Researcher: The target is a spore coat protein U/FanG domain-containing protein from unclassified Betaproteobacteria, possibly just one domain of it.

Target sequence: MIRYFTKAAFFVASTFASAAFSASCTVSAPTLNFGSYDPLSFTANDSSTNIVVTCSRTVTTGTENVSYSLSLSAGTGTFSARTMLRGATPLIYNLYTTALRDAASVWGDGTGGSITLSASLRPLNASFSTRTANHALYGRIAPRQDVPVGAYAASVVLTINY

Starting nanobody, numbered sequentially along the chain: QVQLQESGGGLVQAGGSLRLSCAASGSSISDYVMGWYRQAPGKQRELVAVIAGGTTNYADSVKGRFTISRDNAKNTVYLQMDSLRPEDTAVYYCNALTWRGGYSNYWGQGTQVTVSS

Predicted starting complex, target first:
């Protein structure tokens, strides 16, 4: 008896189905509010917000796998010391990928000691033509800054690469 | 740790120009928010100009007359002061700020600028 599975070589087609399709992804543009800053406090002023990534399939058959990276610009300032501004007056803060808010987790574009955030979505297919993911954005204003009263603001560019 | 040393101050008549320099040592200034501040007798220290990354910002009182710049290769920040007025008379201080590994704030010793009428 020789039940030889001739490998139906099968095969092959499988390597073929690996043709990746580019999904279409968008990101939310969140606002991060720190509230009031007390220049007399020895405790940093921490806040957080949420970034939502939404990807939708661009083809009608098969499965799409999506991996992406999220980068943030330095805005005004550097990745070592981002600034919020009131006129010309800087208020030093930074943005982080983790709640620890340590130097190793500064969220940027991969330069200046900063890192990007990389992630993958669960596969897109006929049953799930859209997927979302949530990514926390952590902020910290350095304590004990002697700055005038007033409103301080910053803008940074959030970029998704996929 | 960074150390900052100002130079270029002096006496000048109103309408004249001076260029201040701030030489830094111990660390590269490319990672810092660099600034010039000034303090006149009996007054609080006030911001003059800030440079960080590719952006510059100026106090309203000096816009159009003063220019901050930096040379990362020489690890030096400059303040070009044109159209000087008697009210610009002050001790000018260089400042370096960073948050990497914690908040750090460094000051130079100051250089006197005196503008006579």
């Amino acid at each position: 008896m020789i039940r030889y599975f001739t490998k139906a070589a099968f095969f092959v087609a499988s390597t073929f189905a690996s043709a990746a399709f580019s999904a279409s992804c968008t990101v939310s543009a969140p606002t991060l509010n720190f509230g009031s800053y007390d220049p007399l406090s020895f405790t940093a002023n921490d806040s957080s917000t949420n970034i939502v990534v939404t990807c939708s399939r661009t083809v009608t058959t098969g499965t799409e796998n999506v991996s992406y990276s999220l980068s943030l610009s330095a805005g005004t300032g550097t990745f070592s010391a981002r600034t919020m501004l009131r006129g010309a007056t800087p208020l030093i803060y930074n943005l982080y990928t983790t709640a620890l808010r340590d130097a190793a987790s500064v969220w940027g574009d991969g330069t200046g000691g900063s890192i990007t955030l990389s992630a993958s979505l669960r596969p897109l297919n006929a049953s799930f033509s859209t997927r979302t993911a949530n990514h926390a954005l952590y902020g910290r204003i350095a304590p004990r800054q002697d700055v005038p009263v007033g409103a301080y603001a910053a803008s940074v560019v959030l970029t998704i690469n996929y | 740790q960074v150390q900052l040393q100002e130079s270029g101050g002096g006496l000048v008549q109103a309408g004249g120009s001076l260029r201040l320099s701030c030489a830094a040592s111990g660390s590269s200034i490319s990672d810092y928010v660099m600034g010039w501040y000034r303090q006149a007798p009996g007054k609080q220290r006030e911001l003059v100009a800030v440079i960080a990354g590719g952006t510059t910002n100026y106090a309203d009182s000096v816009k159009g007359r003063f220019t901050i710049s930096r040379d990362n290769a020489k690890n030096t920040v400059y303040l070009q002061m044109d159209s000087l007025r008697p009210e610009d008379t002050a001790v000018y201080y260089c400042n370096a700020l960073t948050w990497r590994g914690g908040y750090s704030n460094y000051w130079g010793q100051g250089t006197q600028v005196t503008v006579s009428s």

Modeller: The structures and binding effects here are all computed, so they are plausible estimates rather than measurements.

Researcher: In the binder's CDR2, Thr55 rests against target Thr76. What does Thr55Arg do?

Modeller: The variant is predicted to bind much worse, with no reliable placement on the target. A long, charged side chain may be hard to fit there.

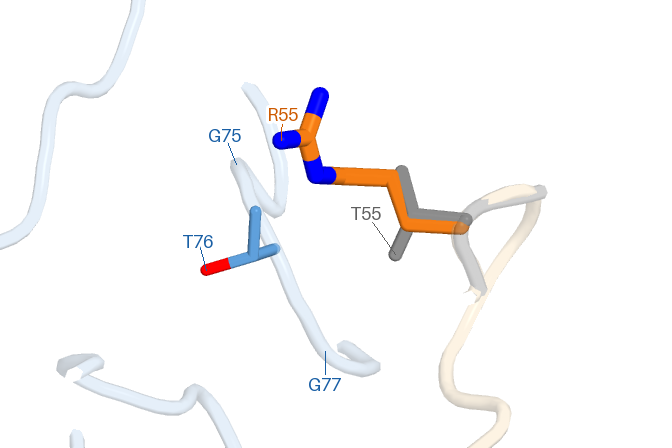
Thr55Arg overlaid on the earlier pose near target Gly75, Thr76 and Gly77, with the old side chain gray, the new one orange and target residues blue. Each close-up shows one of several predicted models, with close polar atoms joined by dashes; the discussion ignores those that don't recur across predictions.

Researcher: Nearby, binder Ala52 lies against target Gly77. What about Ala52Gln?

Modeller: Again, it is predicted to bind far worse, and its position is uncertain. Glycine lets a partner approach the backbone closely, which probably leaves too little room for glutamine.

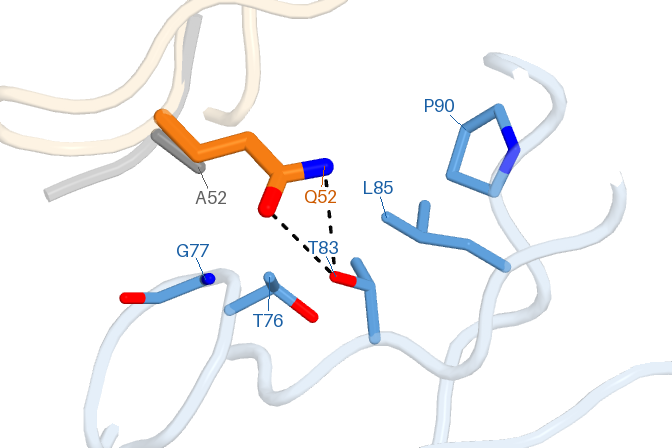
Ala52Gln near target Thr76, Gly77, Thr83, Leu85 and Pro90.

Researcher: Asn105Ser changes a CDR3 residue with no consistent target contact. Does it matter?

Modeller: Predicted binding is essentially unchanged. Serine makes no lasting contact either, so the starting sequence remains the working design.

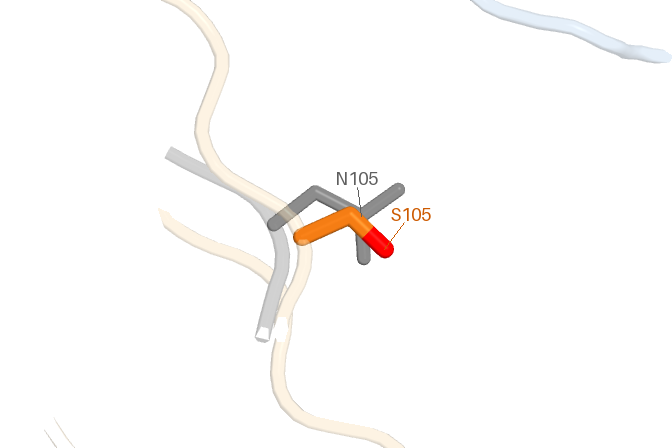
Asn105Ser, with no target residue close enough to draw.

Researcher: Trp99, in CDR3, touches target Ala81, Ile92, Asn94, Arg140, Ala142 and Pro143. It also hydrogen-bonds to target Tyr96 and, backbone to backbone, to Ser80. What happens with Trp99Phe?

Modeller: This is predicted to bind much better and becomes the working design. Phe99 keeps the Ser80 bond, sits against target Ile92, Tyr93, Arg140, Ile141 and Ala142, and bonds through its backbone to Asn94. Its neighbours gain too: binder Thr98 bonds to the target's Ser80 backbone, while binder Arg100 meets target Ala103 and makes a backbone hydrogen bond to Tyr96. The smaller ring probably lets the whole loop seat better.

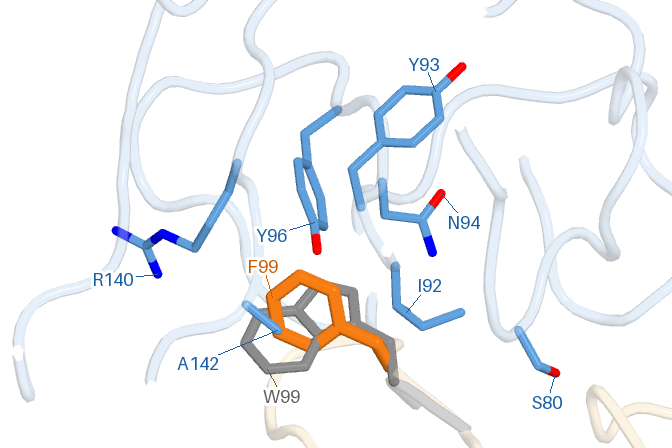
Trp99Phe among target Ser80, Ile92, Tyr93, Asn94, Tyr96, Arg140 and Ala142.

Researcher: Val50Ala+Phe99Tyr alters that ring along with the CDR2 valine that touches target Pro90. How does it fare?

Modeller: The pair is predicted to bind far worse. Tyr99 keeps phenylalanine's contacts, but Ala50 no longer reaches Pro90. Binder Val33 also loses target Thr83, and binder Leu47 loses target Thr89. Thinner hydrophobic packing could be responsible, as could the added hydroxyl.

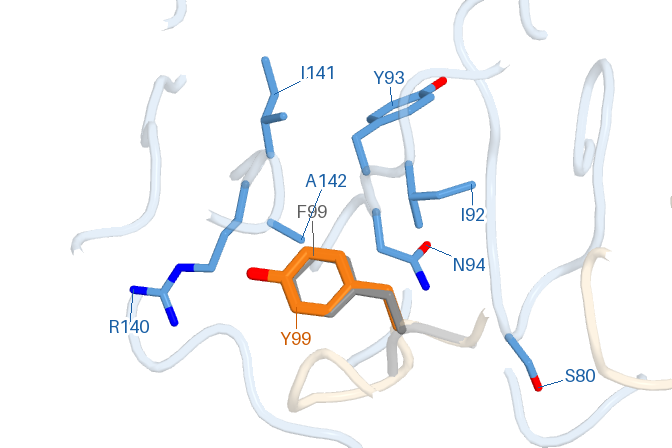
Phe99Tyr near target Ser80, Ile92, Tyr93, Asn94, Arg140, Ile141 and Ala142.

Researcher: Binder Thr98 has that hydrogen bond to the backbone of target Ser80. What does Thr98Asp give?

Modeller: A variant predicted to bind much worse, with no dependable pose. Holding a negative charge against this loop may cost too much in lost contact with water.

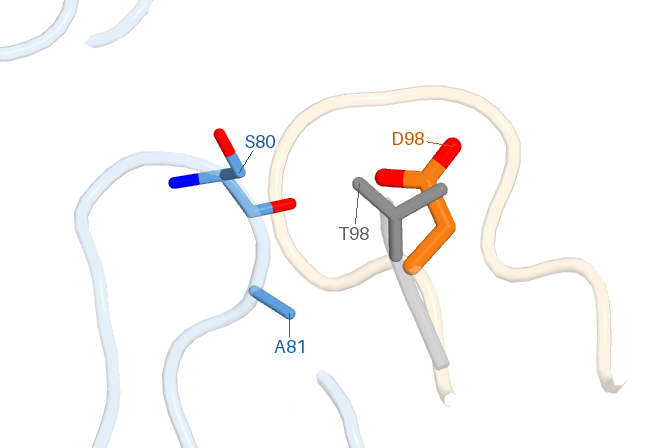
Thr98Asp overlaid on the earlier pose beside target Ser80 and Ala81.

Researcher: And Thr98Ile, replacing the same hydrogen-bonding threonine with a nonpolar residue?

Modeller: That is predicted to bind better, and it joins the working design. Ile98 leans on target Ser80. Binder Phe99 trades contact with target Ile141 for Asn94. Binder Arg100 loses its backbone pairing with target Ser80, but reaches Val106 and bonds to the Ala103 backbone. Packing at position 98 seems more useful than threonine's hydrogen bond.

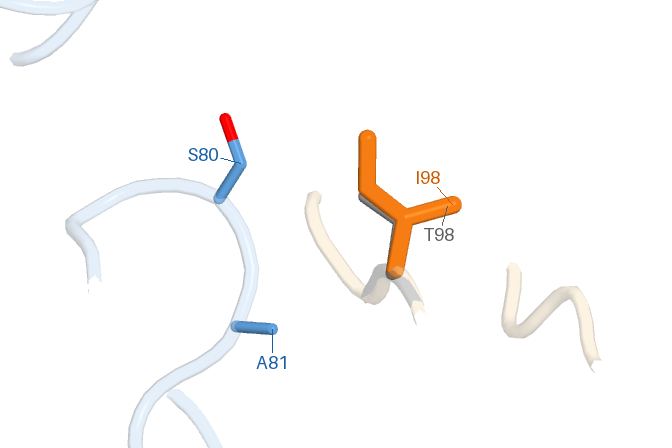
Thr98Ile beside target Ser80 and Ala81.

Researcher: Binder Ile29, in CDR1, has no regular target contact, and Leu97, in CDR3, touches target Ile92. What about Ile29Val+Leu97Met?

Modeller: Together they are predicted to bind better, so both are carried forward. Val29 stays off the target and Met97 still touches Ile92. The contacts don't explain the gain, and neither mutation can be credited alone.

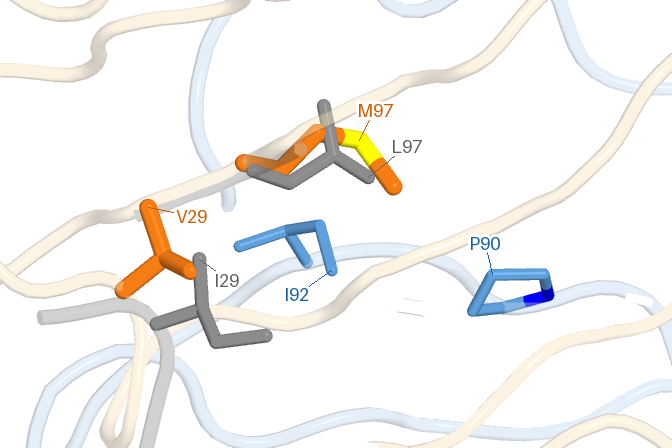
Leu97Met and Ile29Val, with target Pro90 and Ile92.

Researcher: Gly53, in CDR2, only grazes target Gly77 and Thr78. How does Gly53Pro do?

Modeller: It is predicted to bind worse, even though Pro53 now presses against Thr78. Proline restricts the backbone, and this turn may need glycine's freedom.

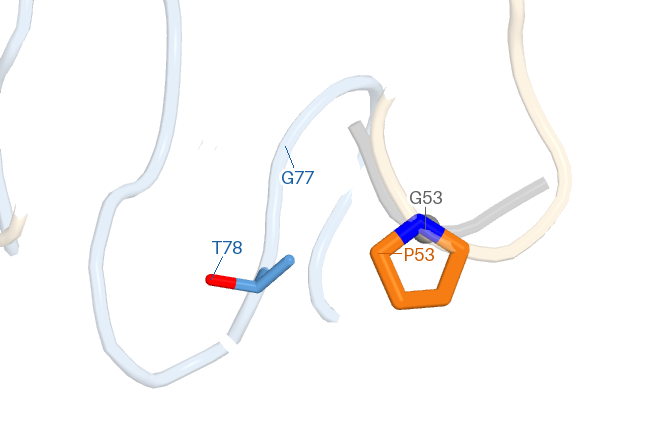
Gly53Pro beside target Gly77 and Thr78.

Researcher: Asp31Leu+Gly53Asn changes that lightly touching glycine and a CDR1 aspartate whose backbone hydrogen-bonds to target Thr78. What is the result?

Modeller: This variant is predicted to bind far worse, and no convincing pose emerges. Losing the glycine may matter, or leucine may suit this polar edge poorly; the two effects can't be separated.

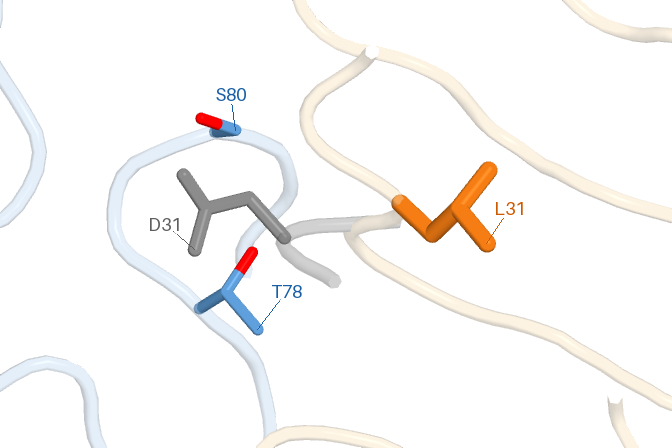
Asp31Leu overlaid on the earlier pose near target Thr78 and Ser80.

Researcher: What about Asp31Glu+Ala52Gly, at the binder residues that bond to target Thr78 and touch Gly77, respectively?

Modeller: It is predicted to bind about as well as the working design, which stays as it is. Glu31 preserves the backbone bond, and Gly52 just brushes target Thr76, Gly77 and Thr78. Shrinking position 52 appears easier than enlarging it, at least in this pairing.

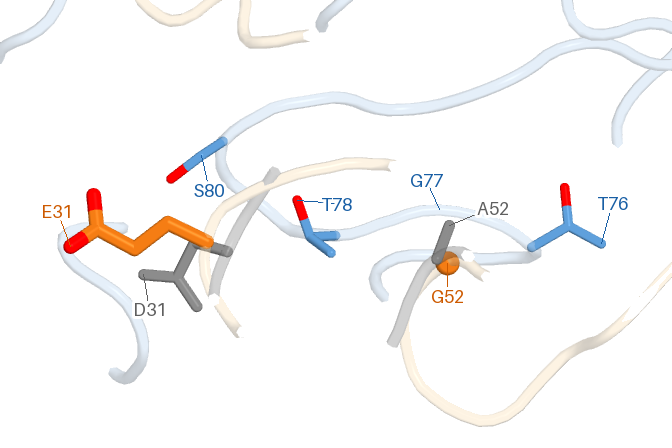
Asp31Glu and Ala52Gly near target Thr76, Gly77, Thr78 and Ser80.

Researcher: Asp31Ile+Val50Leu involves the bond to target Thr78 again, plus the valine against target Pro90. What happens?

Modeller: The nanobody is predicted to bind much worse. It adopts a different pose, where Ile31 has no stable contact and Leu50 only skims target Thr76, Gly77, Thr78 and Thr83. Leucine might be too long for valine's place, though isoleucine may contribute.

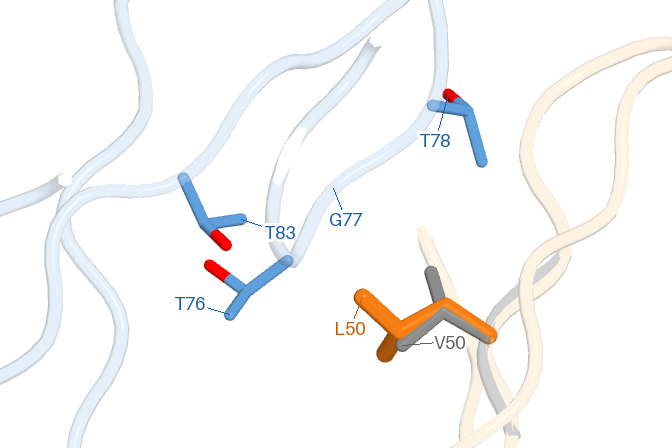
Val50Leu, with the old binder overlaid on the new pose, near target Thr76, Gly77, Thr78 and Thr83.

Researcher: Binder Asp31 bonds to target Thr78, while Phe99 touches target Ile92, Tyr93, Arg140 and Ala142 and bonds to Ser80 and Asn94. What does Asp31Tyr+Phe99Tyr do?

Modeller: It too is predicted to bind far worse. Tyr31 keeps its backbone bond, but Tyr99 loses the one to Asn94, and binder Arg100 lets go of target Tyr96 and Ala103. The hydroxyl at position 99 may unsettle CDR3. Both variants containing Tyr99 fare poorly, but each carries another mutation.

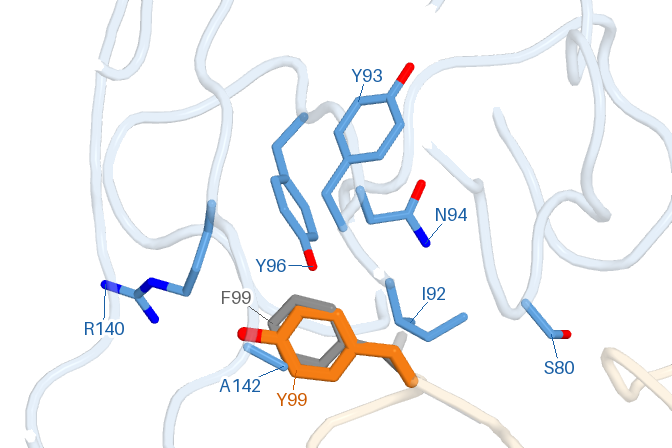
Phe99Tyr near target Ser80, Ile92, Tyr93, Asn94, Tyr96, Arg140 and Ala142.

Researcher: Asp31Gly removes the side chain from the residue bonded to target Thr78. What follows?

Modeller: Predicted binding hardly moves, and the mutation isn't kept. Gly31 makes the same backbone bond, suggesting that the acidic group is dispensable.

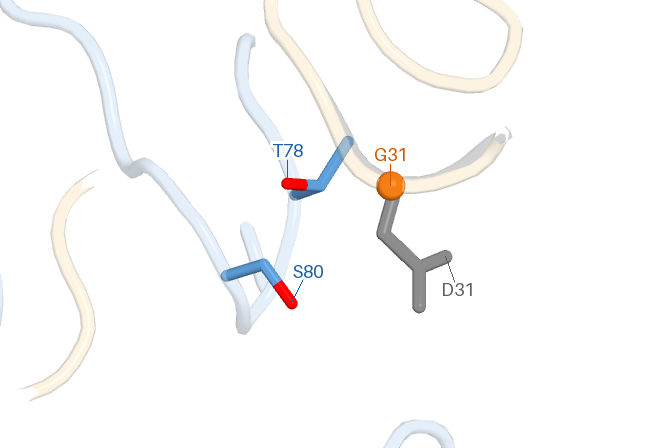
Asp31Gly near target Thr78 and Ser80.

Researcher: And Phe99Leu, replacing the ring that lies against target Ile92, Tyr93, Arg140 and Ala142?

Modeller: It is predicted to bind about equally well, so phenylalanine stays. Leu99 retains both backbone bonds and touches target Ile92, Tyr93, Asn94 and Ala142, though not Arg140. Hydrophobic character and size seem to matter more than aromaticity.

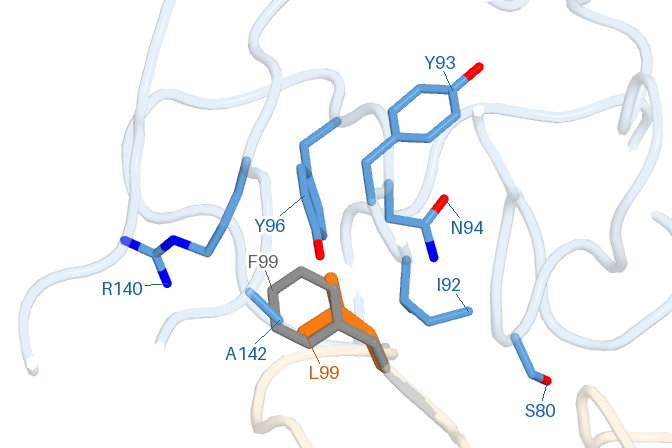
Phe99Leu among target Ser80, Ile92, Tyr93, Asn94, Tyr96, Arg140 and Ala142.

Researcher: Binder Ile98 rests on target Ser80. What does Ile98Tyr change?

Modeller: Very little in predicted binding, and isoleucine remains. Tyr98 also lies against Ser80, so this position apparently has room for a large, uncharged side chain.

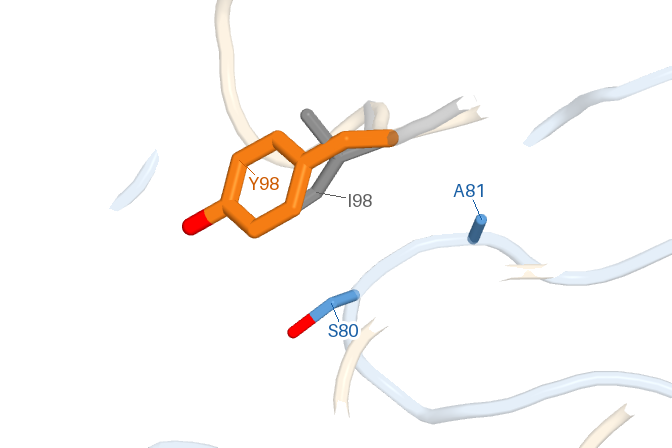
Ile98Tyr beside target Ser80 and Ala81.

Researcher: Which design comes out best overall?

Modeller: The one carrying Ile29Val+Leu97Met+Thr98Ile+Trp99Phe. It is predicted to bind much better than the start, with a confidently modelled interface.

Final sequence: QVQLQESGGGLVQAGGSLRLSCAASGSSVSDYVMGWYRQAPGKQRELVAVIAGGTTNYADSVKGRFTISRDNAKNTVYLQMDSLRPEDTAVYYCNAMIFRGGYSNYWGQGTQVTVSS

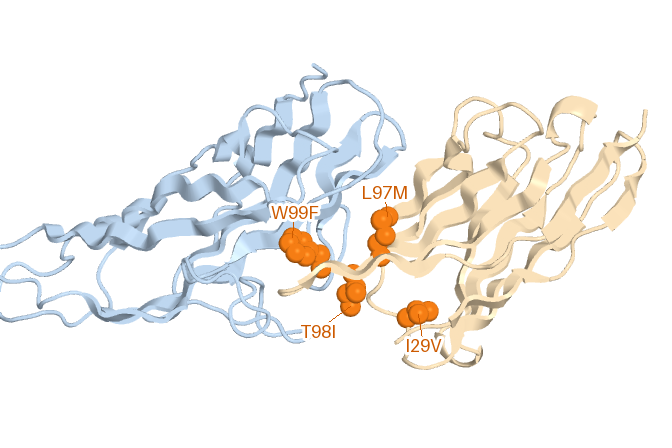
The final complex, with the target pale blue, the binder pale orange and side chains that differ from the start as orange spheres.

Researcher: What does this target want from a binder?

Modeller: The predictions favor an interface centred on CDR3. Position 99 suits a medium-sized hydrophobic residue, phenylalanine or leucine, against target Ile92, Tyr93 and Ala142, with backbone bonds to Ser80 and Asn94. Position 98 suits isoleucine or tyrosine against target Ser80. Binder Met97, adopted together with Val29, joins Val33 and Tyr103 around target Ile92. Binder Arg100 hydrogen-bonds to target Ser80, Tyr96, Gly112 and Gly113, although no variant tests replacing it.

Outside CDR3, binder Leu47, Val50 and Asn57 cover the target's Ala88 to Pro90 stretch. The predictions favor keeping valine at binder position 50, threonine at 55, a tiny residue at 52 and glycine at 53. Position 31 bonds through its backbone and accepts aspartate, glutamate or glycine.

They disfavor Gln52, Pro53, Arg55, Asp98 and Trp99 in the binder. Tyr99, Asn53, replacements for Val50 and bulky hydrophobic residues at 31 also look risky, though that evidence comes only from paired mutations.